A two-helix minibinder against a DUF177 protein

The target is a DUF177 domain-containing protein from Actinomycetota. Its binding site spans an acidic helix, the loops around it and the C-terminal tail. The binder is a 66-residue minibinder with two helices.

Target sequence: MMSSPQTRALRINMVELLRHPGRGRTIEQEISAEDLGCQLGPGQFEIAGNVVVGVTAVAATDDIAVSGLVAIPWSGECRRCLKAISGVRNVDFDERFAPARDRDRLSSVDSELSLVEGDQIDLVEPIRETVMIETPTSVLCSDGCKGICDVCGVDRNEASCECVVVVRDERWAALDDLQLDD

Starting binder: VKKKKYEAKAKKLERKLKFALTKIIIYYNKYKKNHSKTHKKYLKYYIERFIEYLEKYIFVQEKLAA

Here is the predicted structure of the unmutated complex.
Amino acid sequence: MMSSPQTRALRINMVELLRHPGRGRTIEQEISAEDLGCQLGPGQFEIAGNVVVGVTAVAATDDIAVSGLVAIPWSGECRRCLKAISGVRNVDFDERFAPARDRDRLSSVDSELSLVEGDQIDLVEPIRETVMIETPTSVLCSDGCKGICDVCGVDRNEASCECVVVVRDERWAALDDLQLDD
Amino acid sequence: VKKKKYEAKAKKLERKLKFALTKIIIYYNKYKKNHSKTHKKYLKYYIERFIEYLEKYIFVQEKLAA
Repeated sequence: MMSSPQTRALRINMVELLRHPGRGRTIEQEISAEDLGCQLGPGQFEIAGNVVVGVTAVAATDDIAVSGLVAIPWSGECRRCLKAISGVRNVDFDERFAPARDRDRLSSVDSELSLVEGDQIDLVEPIRETVMIETPTSVLCSDGCKGICDVCGVDRNEASCECVVVVRDERWAALDDLQLDD
Repeated sequence: VKKKKYEAKAKKLERKLKFALTKIIIYYNKYKKNHSKTHKKYLKYYIERFIEYLEKYIFVQEKLAA
């Protein structure tokens, strides 16, 4: 795959950072879902524009901490009234990296450290993982959305009706209020 | 370690999959009996949610296996 300017901007010289502990390198980058390799199937919430990355990389003695924010623009449907809605999901980014050649010296290779085989940290995959996992899957247009009447189809946010749906299947009653927001 | 994060996410997705499947069954049966446009809209919505939860679940499981 040919690298793009957006993906190249998400690479960090690990060796240089490790030579200057405490010196921060800030990265601010917009990147398309296509360049991140995020493809969503039909009917899924969409990434509705460029993902905005704002992170700072700082080396300590043996590793590099990369922290900041990933902002994911999204569009989807309200889970109660099914109207189209959109927003931005801001996700804390917190990743730690170390050279792969140091794996025997480090306390645990299955810890939170990501091992880097070359001289550069590539943030594309960790950011893609963040976007794939954190793009919303269930949203409300408002916390008080009343939804669509199951009987007559009126939008209960805009009108009222006398229809009452009182039959519940007790096998799944505990799931009616399950928090589905991410 | 990210493994615990992904394990928690996988368990949440399992519950979401069960919930969406239940809603699919409910709205499929309502739609078959009444042919309501509203029931068809919710059926489509929950089918789409089920597919999305499944794709995220597969992604999370692949990370856990790596």

The binder's first helix reaches from target I133 toward the tail. Its second runs from target I148 and L82, past the Q39–F45 loop and T137, to E125 and E129 on the acidic helix.

All structures and effects here are computed, not measured, with each effect drawn from a comparison of predicted interfaces. Each round makes one or two swaps in the parent sequence, the best binder so far.

The first round swaps V to L at position 1 and Y to W at position 45. The variant is predicted to bind far less strongly, and the parent stays. Binder V1, at the N-terminus, only grazes the target, while Y45 in the second helix rests on target E77, R79 and L82. The variant cannot be placed with confidence. Tryptophan may be too bulky there, but the swaps cannot be judged separately.

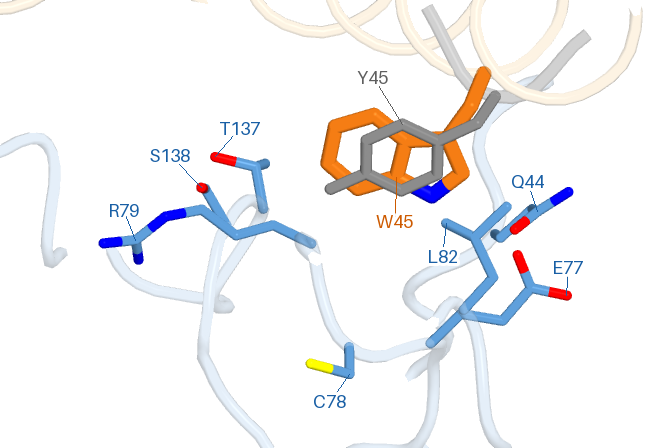
Y to W at position 45 near target E77, R79 and L82, with the old side chain gray, the new one orange and target residues blue. In every panel, a dashed line is a polar contact in that particular model; the text follows the consensus of the predictions, so the two can differ.

With K to I at position 63, the binder is expected to bind about as well as before, and the swap is not kept. Near the end of the second helix, lysine forms salt bridges with target E125 and E129. Isoleucine gives these up but still lies against E129. The charge pairing thus seems dispensable, perhaps because water competes for it.

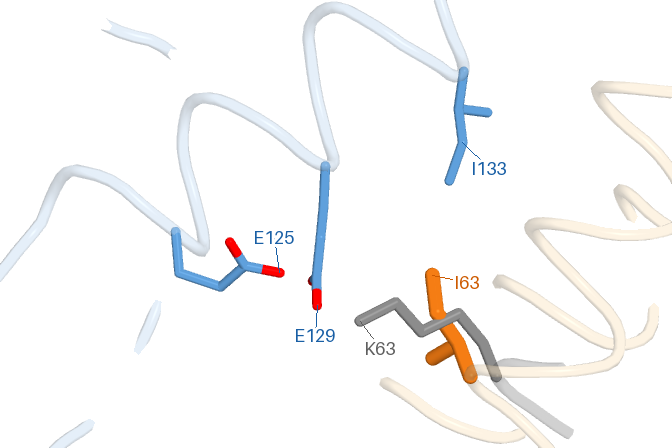
K to I at position 63, with target E125, E129 and I133.

Following F to Y at position 59 and K to R at position 63, the complex is predicted to show severely impaired binding, so the parent stands. Binder F59 lies on target E129, M132 and I133, one helical turn from K63. Both swaps are chemically mild, yet the variant has no reliable pose, and so no new contacts to explain the loss.

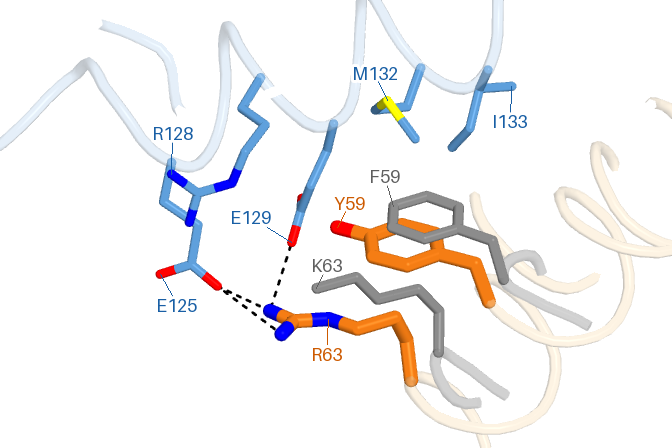
F to Y at position 59 and K to R at position 63, with target E125, E129, M132 and I133.

The next round pairs F to V at position 19 with Y to F at position 45. This variant shows reduced predicted binding and is dropped. In the first helix, valine still meets target L175 and L180, and F45 keeps tyrosine's partners on the target, E77, R79 and L82. A smaller greasy surface at 19 or the missing hydroxyl at 45 could be responsible.

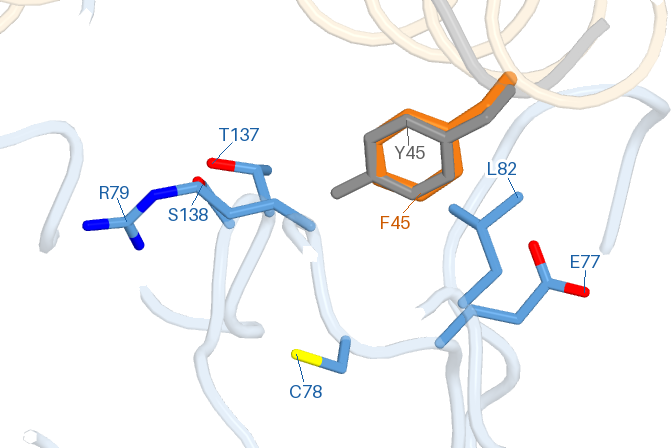
Y to F at position 45, with target E77, R79 and L82.

After E to Q at position 52, predicted binding is better than that of the parent sequence, and the variant takes its place. Midway along the second helix, glutamate sits against target Q44 and T137. Glutamine keeps that packing and adds a hydrogen bond to the backbone of target F45. A neutral amide is easier to bury than a carboxylate and can donate hydrogen bonds, which likely suits this loop. Elsewhere, binder K12, K16 and Y42 give up hydrogen bonds, while K23 gains a salt bridge to target D176.

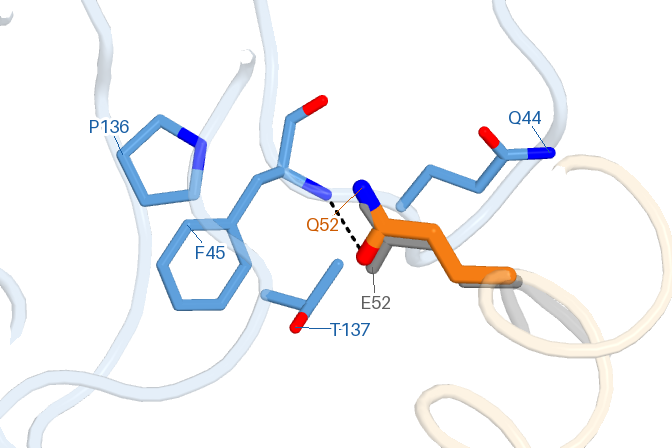
E to Q at position 52, with target Q44, F45 and T137.

The variant with Y to F at position 46 is predicted to bind much less strongly and is discarded. Either ring, on the second helix, only brushes target R79, so the contacts do not account for the drop. The hydroxyl might matter to the binder's own structure.

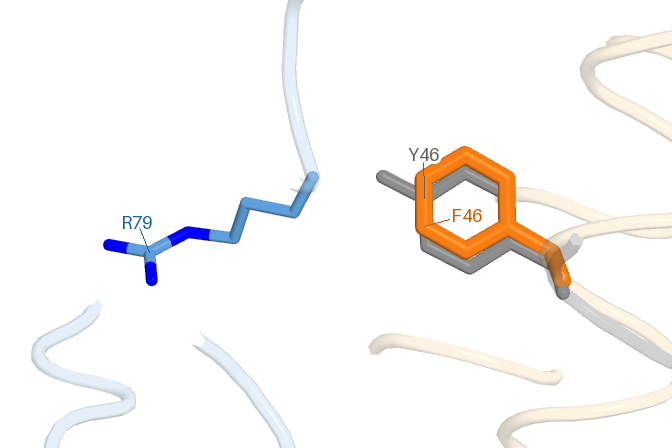
Y to F at position 46, with target R79.

With K to S at position 23, the binder is expected to bind worse, and the parent is retained. Lysine reaches from the first helix to pair with target D176, whereas the short, neutral serine lies against target W172. Binder R15 and F19 gain packing on the target's tail, apparently too little to make up for the lost salt bridge.

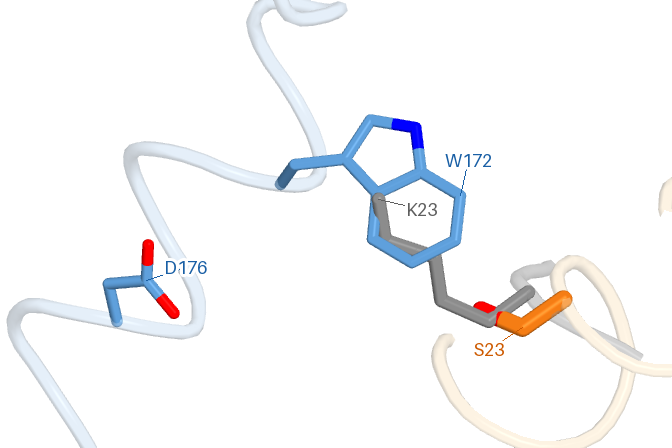
K to S at position 23, with target W172 and D176.

Following K to A at position 33, the modelled complex shows essentially unchanged binding, and the swap is left behind. Neither residue, late in the first helix, holds a lasting contact with the target, so trimming the side chain presumably costs the interface little.

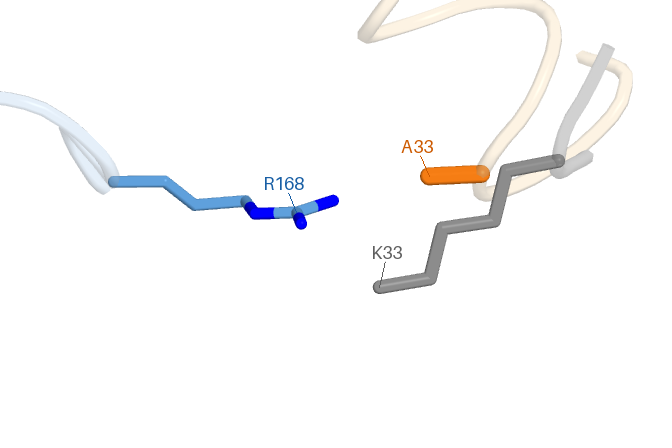
K to A at position 33, with target R168.

The variant with I to L at position 26 shows about the same predicted binding, and the parent again stays. These hydrophobic side chains are equal in size, and neither engages the target steadily from this part of the first helix.

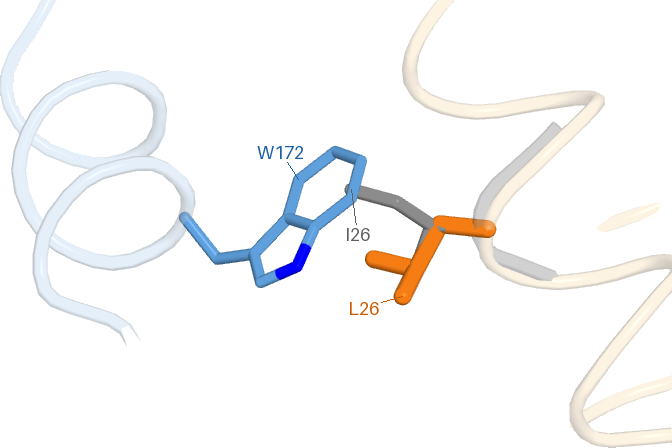
I to L at position 26, with target W172.

After Y to M at position 45 and K to R at position 63, computed binding is far worse than the parent's, and neither swap is kept. Methionine holds on to target R79 and L82 but loses E77. Nearby, binder R49 leaves target F45, and binder Q52 and E55 leave target Q44. Arginine preserves the salt bridges to target E125 and E129 but comes close to the like charge of R128. A flexible chain may brace the middle of the interface less well than a ring, though the pairing leaves the cause open.

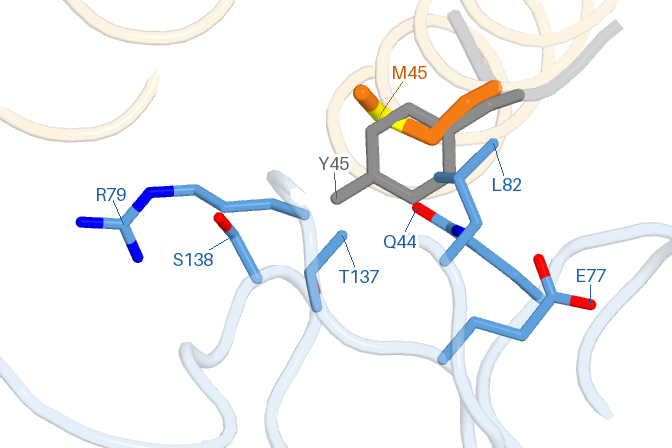
Y to M at position 45, with target Q44, E77, R79 and L82.

The variant with R to N at position 49 is predicted to bind less strongly and is set aside. From the second helix, arginine hydrogen bonds to the backbone of target G43 and T137 and lies on target F45. Asparagine keeps only the bond to T137, and binder Q52 and E55 lose touch with target Q44. Arginine's length appears necessary to bridge these target loops.

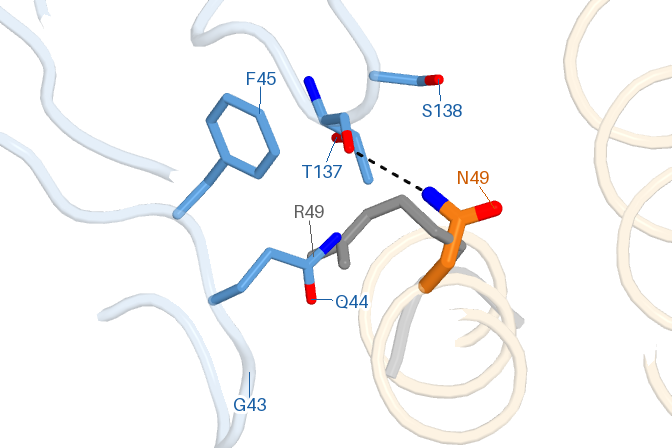
R to N at position 49, with target G43, F45 and T137.

With Y to F at position 46 and K to R at position 63 together, the binder is expected to bind worse, so the parent remains. Binder F46 has no stable contact with the target, and R63 reproduces lysine's contacts with target E125 and E129. The loss is smaller than with F46 alone, hinting that arginine offsets some of it, although its contacts do not show how.

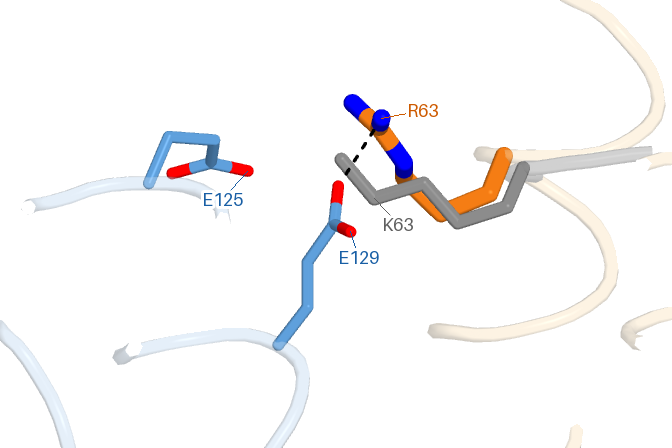
K to R at position 63, with target E125 and E129.

Following K to R at position 2 and Y to F at position 27, the complex is predicted to show impaired binding, and both swaps are dropped. In the N-terminal loop, lysine's salt bridge to target E95 gives way to an arginine bridge to E129 and a backbone hydrogen bond to E112. Position 27, in the first helix, skims target D150 with either ring. The changed pairing or the lost hydroxyl could be at fault.

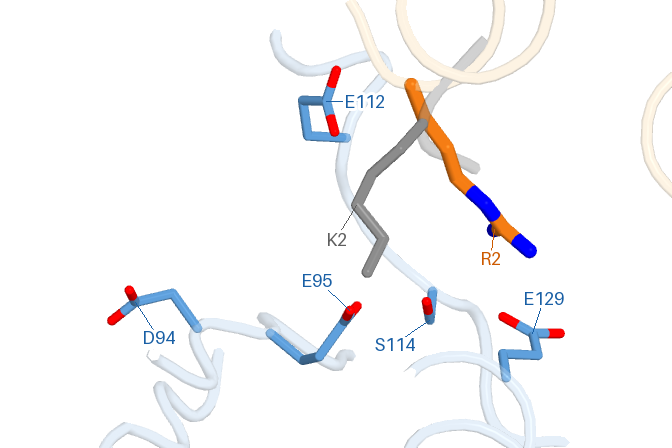
K to R at position 2, with target E95, E112 and E129.

The next round combines Y to L at position 6 with E to H at position 55. The variant shows improved predicted binding and becomes the parent sequence. Early in the first helix, leucine still rests on target I133 but lacks tyrosine's hydrogen bond to E129. The backbone of binder V1 now bonds to target E129 and E95, while binder K2 lets go of E95. In the second helix, histidine trades glutamate's hydrogen bond to target Q44 for packing on L40 and G41. Making room for the N-terminus and laying a ring against the loop could each help, and neither is tested alone.

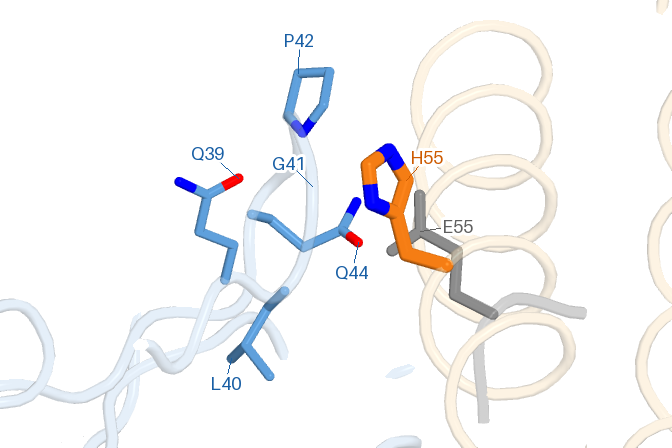
E to H at position 55, with target L40, G41 and Q44.

After Y to H at position 27 and F to M at position 59, predicted binding falls far below the parent's, and the variant is discarded. It has no dependable pose. In the parent, Y27 hardly reaches target D150, whereas F59 covers target R128, E129 and M132. Losing that flat aromatic face is a plausible cause, but H27 may also contribute.

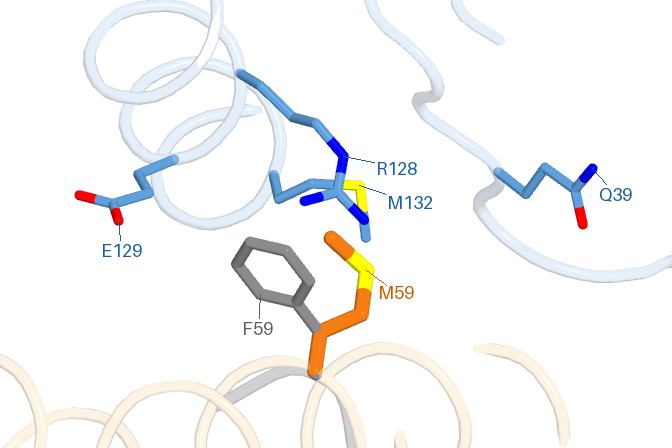
F to M at position 59, with the variant laid onto the earlier design's pose beside target R128, E129 and M132.

The variant with K to T at position 9 and K to R at position 63 is predicted to bind more strongly, and it is the new parent. In the first helix, threonine stays against target I133 but loses lysine's hydrogen bond to that residue's backbone. Arginine keeps the salt bridge to target E125 and the packing on E129, no longer pairs with E129, and remains near R128. The contacts offer no clear reason for the gain, and neither swap can claim it alone.

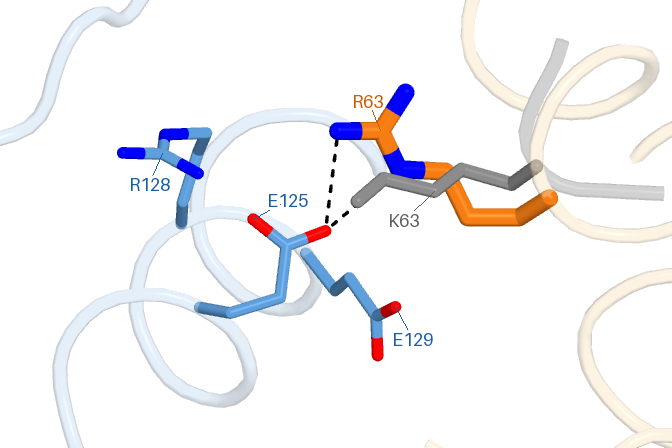
K to R at position 63, with target E125, R128 and E129.

With F to Y at position 59, the binder is expected to bind about equally well, and the parent keeps its phenylalanine. Tyrosine covers the same target residues, R128, E129 and M132, and adds a hydrogen bond to the backbone of E129, without evident benefit. Y59 with R63 fared very badly in the starting sequence, so their effect seems to depend on the rest of the binder.

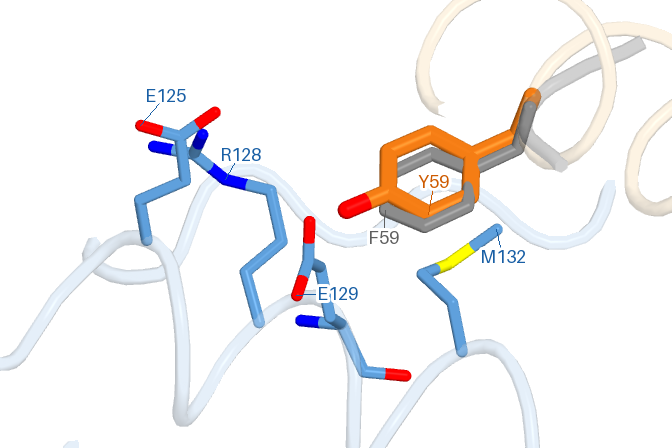
F to Y at position 59, with target R128, E129 and M132.

The best design carries Y to L at position 6, K to T at position 9, E to Q at position 52, E to H at position 55 and K to R at position 63. It is predicted to bind far better than the starting binder, with a confidently modelled interface.

Final binder: VKKKKLEATAKKLERKLKFALTKIIIYYNKYKKNHSKTHKKYLKYYIERFIQYLHKYIFVQERLAA

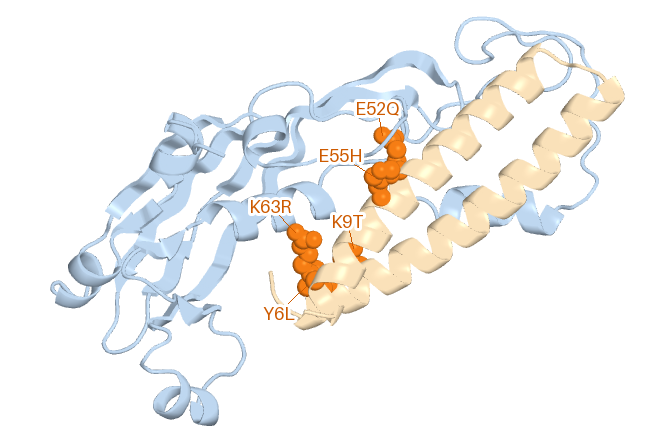
The whole final complex, with the target pale blue, the binder pale orange and the side chains that differ from the start as orange spheres.

Against this target, the predictions favor a second helix that fits closely to the L40–F45 loop and T137. Binder position 49 wants the reach of arginine, and 52 prefers a neutral amide to an acid. Histidine at 55 packs on the same loop, though it is supported only together with L6. An aromatic ring at 59 suits the face of the acidic helix. Tyrosine is the safest choice at 45, over target E77, R79 and L82, although every replacement there came with a second swap.

Around this core, the favored design has binder Y42 on target R80, L82 and I148, T9 on target I133, and F19 and lysines facing the acidic tail. Position 63 accepts more than one kind of side chain, with arginine's effect depending on its context, and 26 and 33 tolerate the swaps tried. The predictions argue against shortening R49, replacing K23 with serine, or removing the hydroxyl of Y46, which matters despite its faint contact with the target.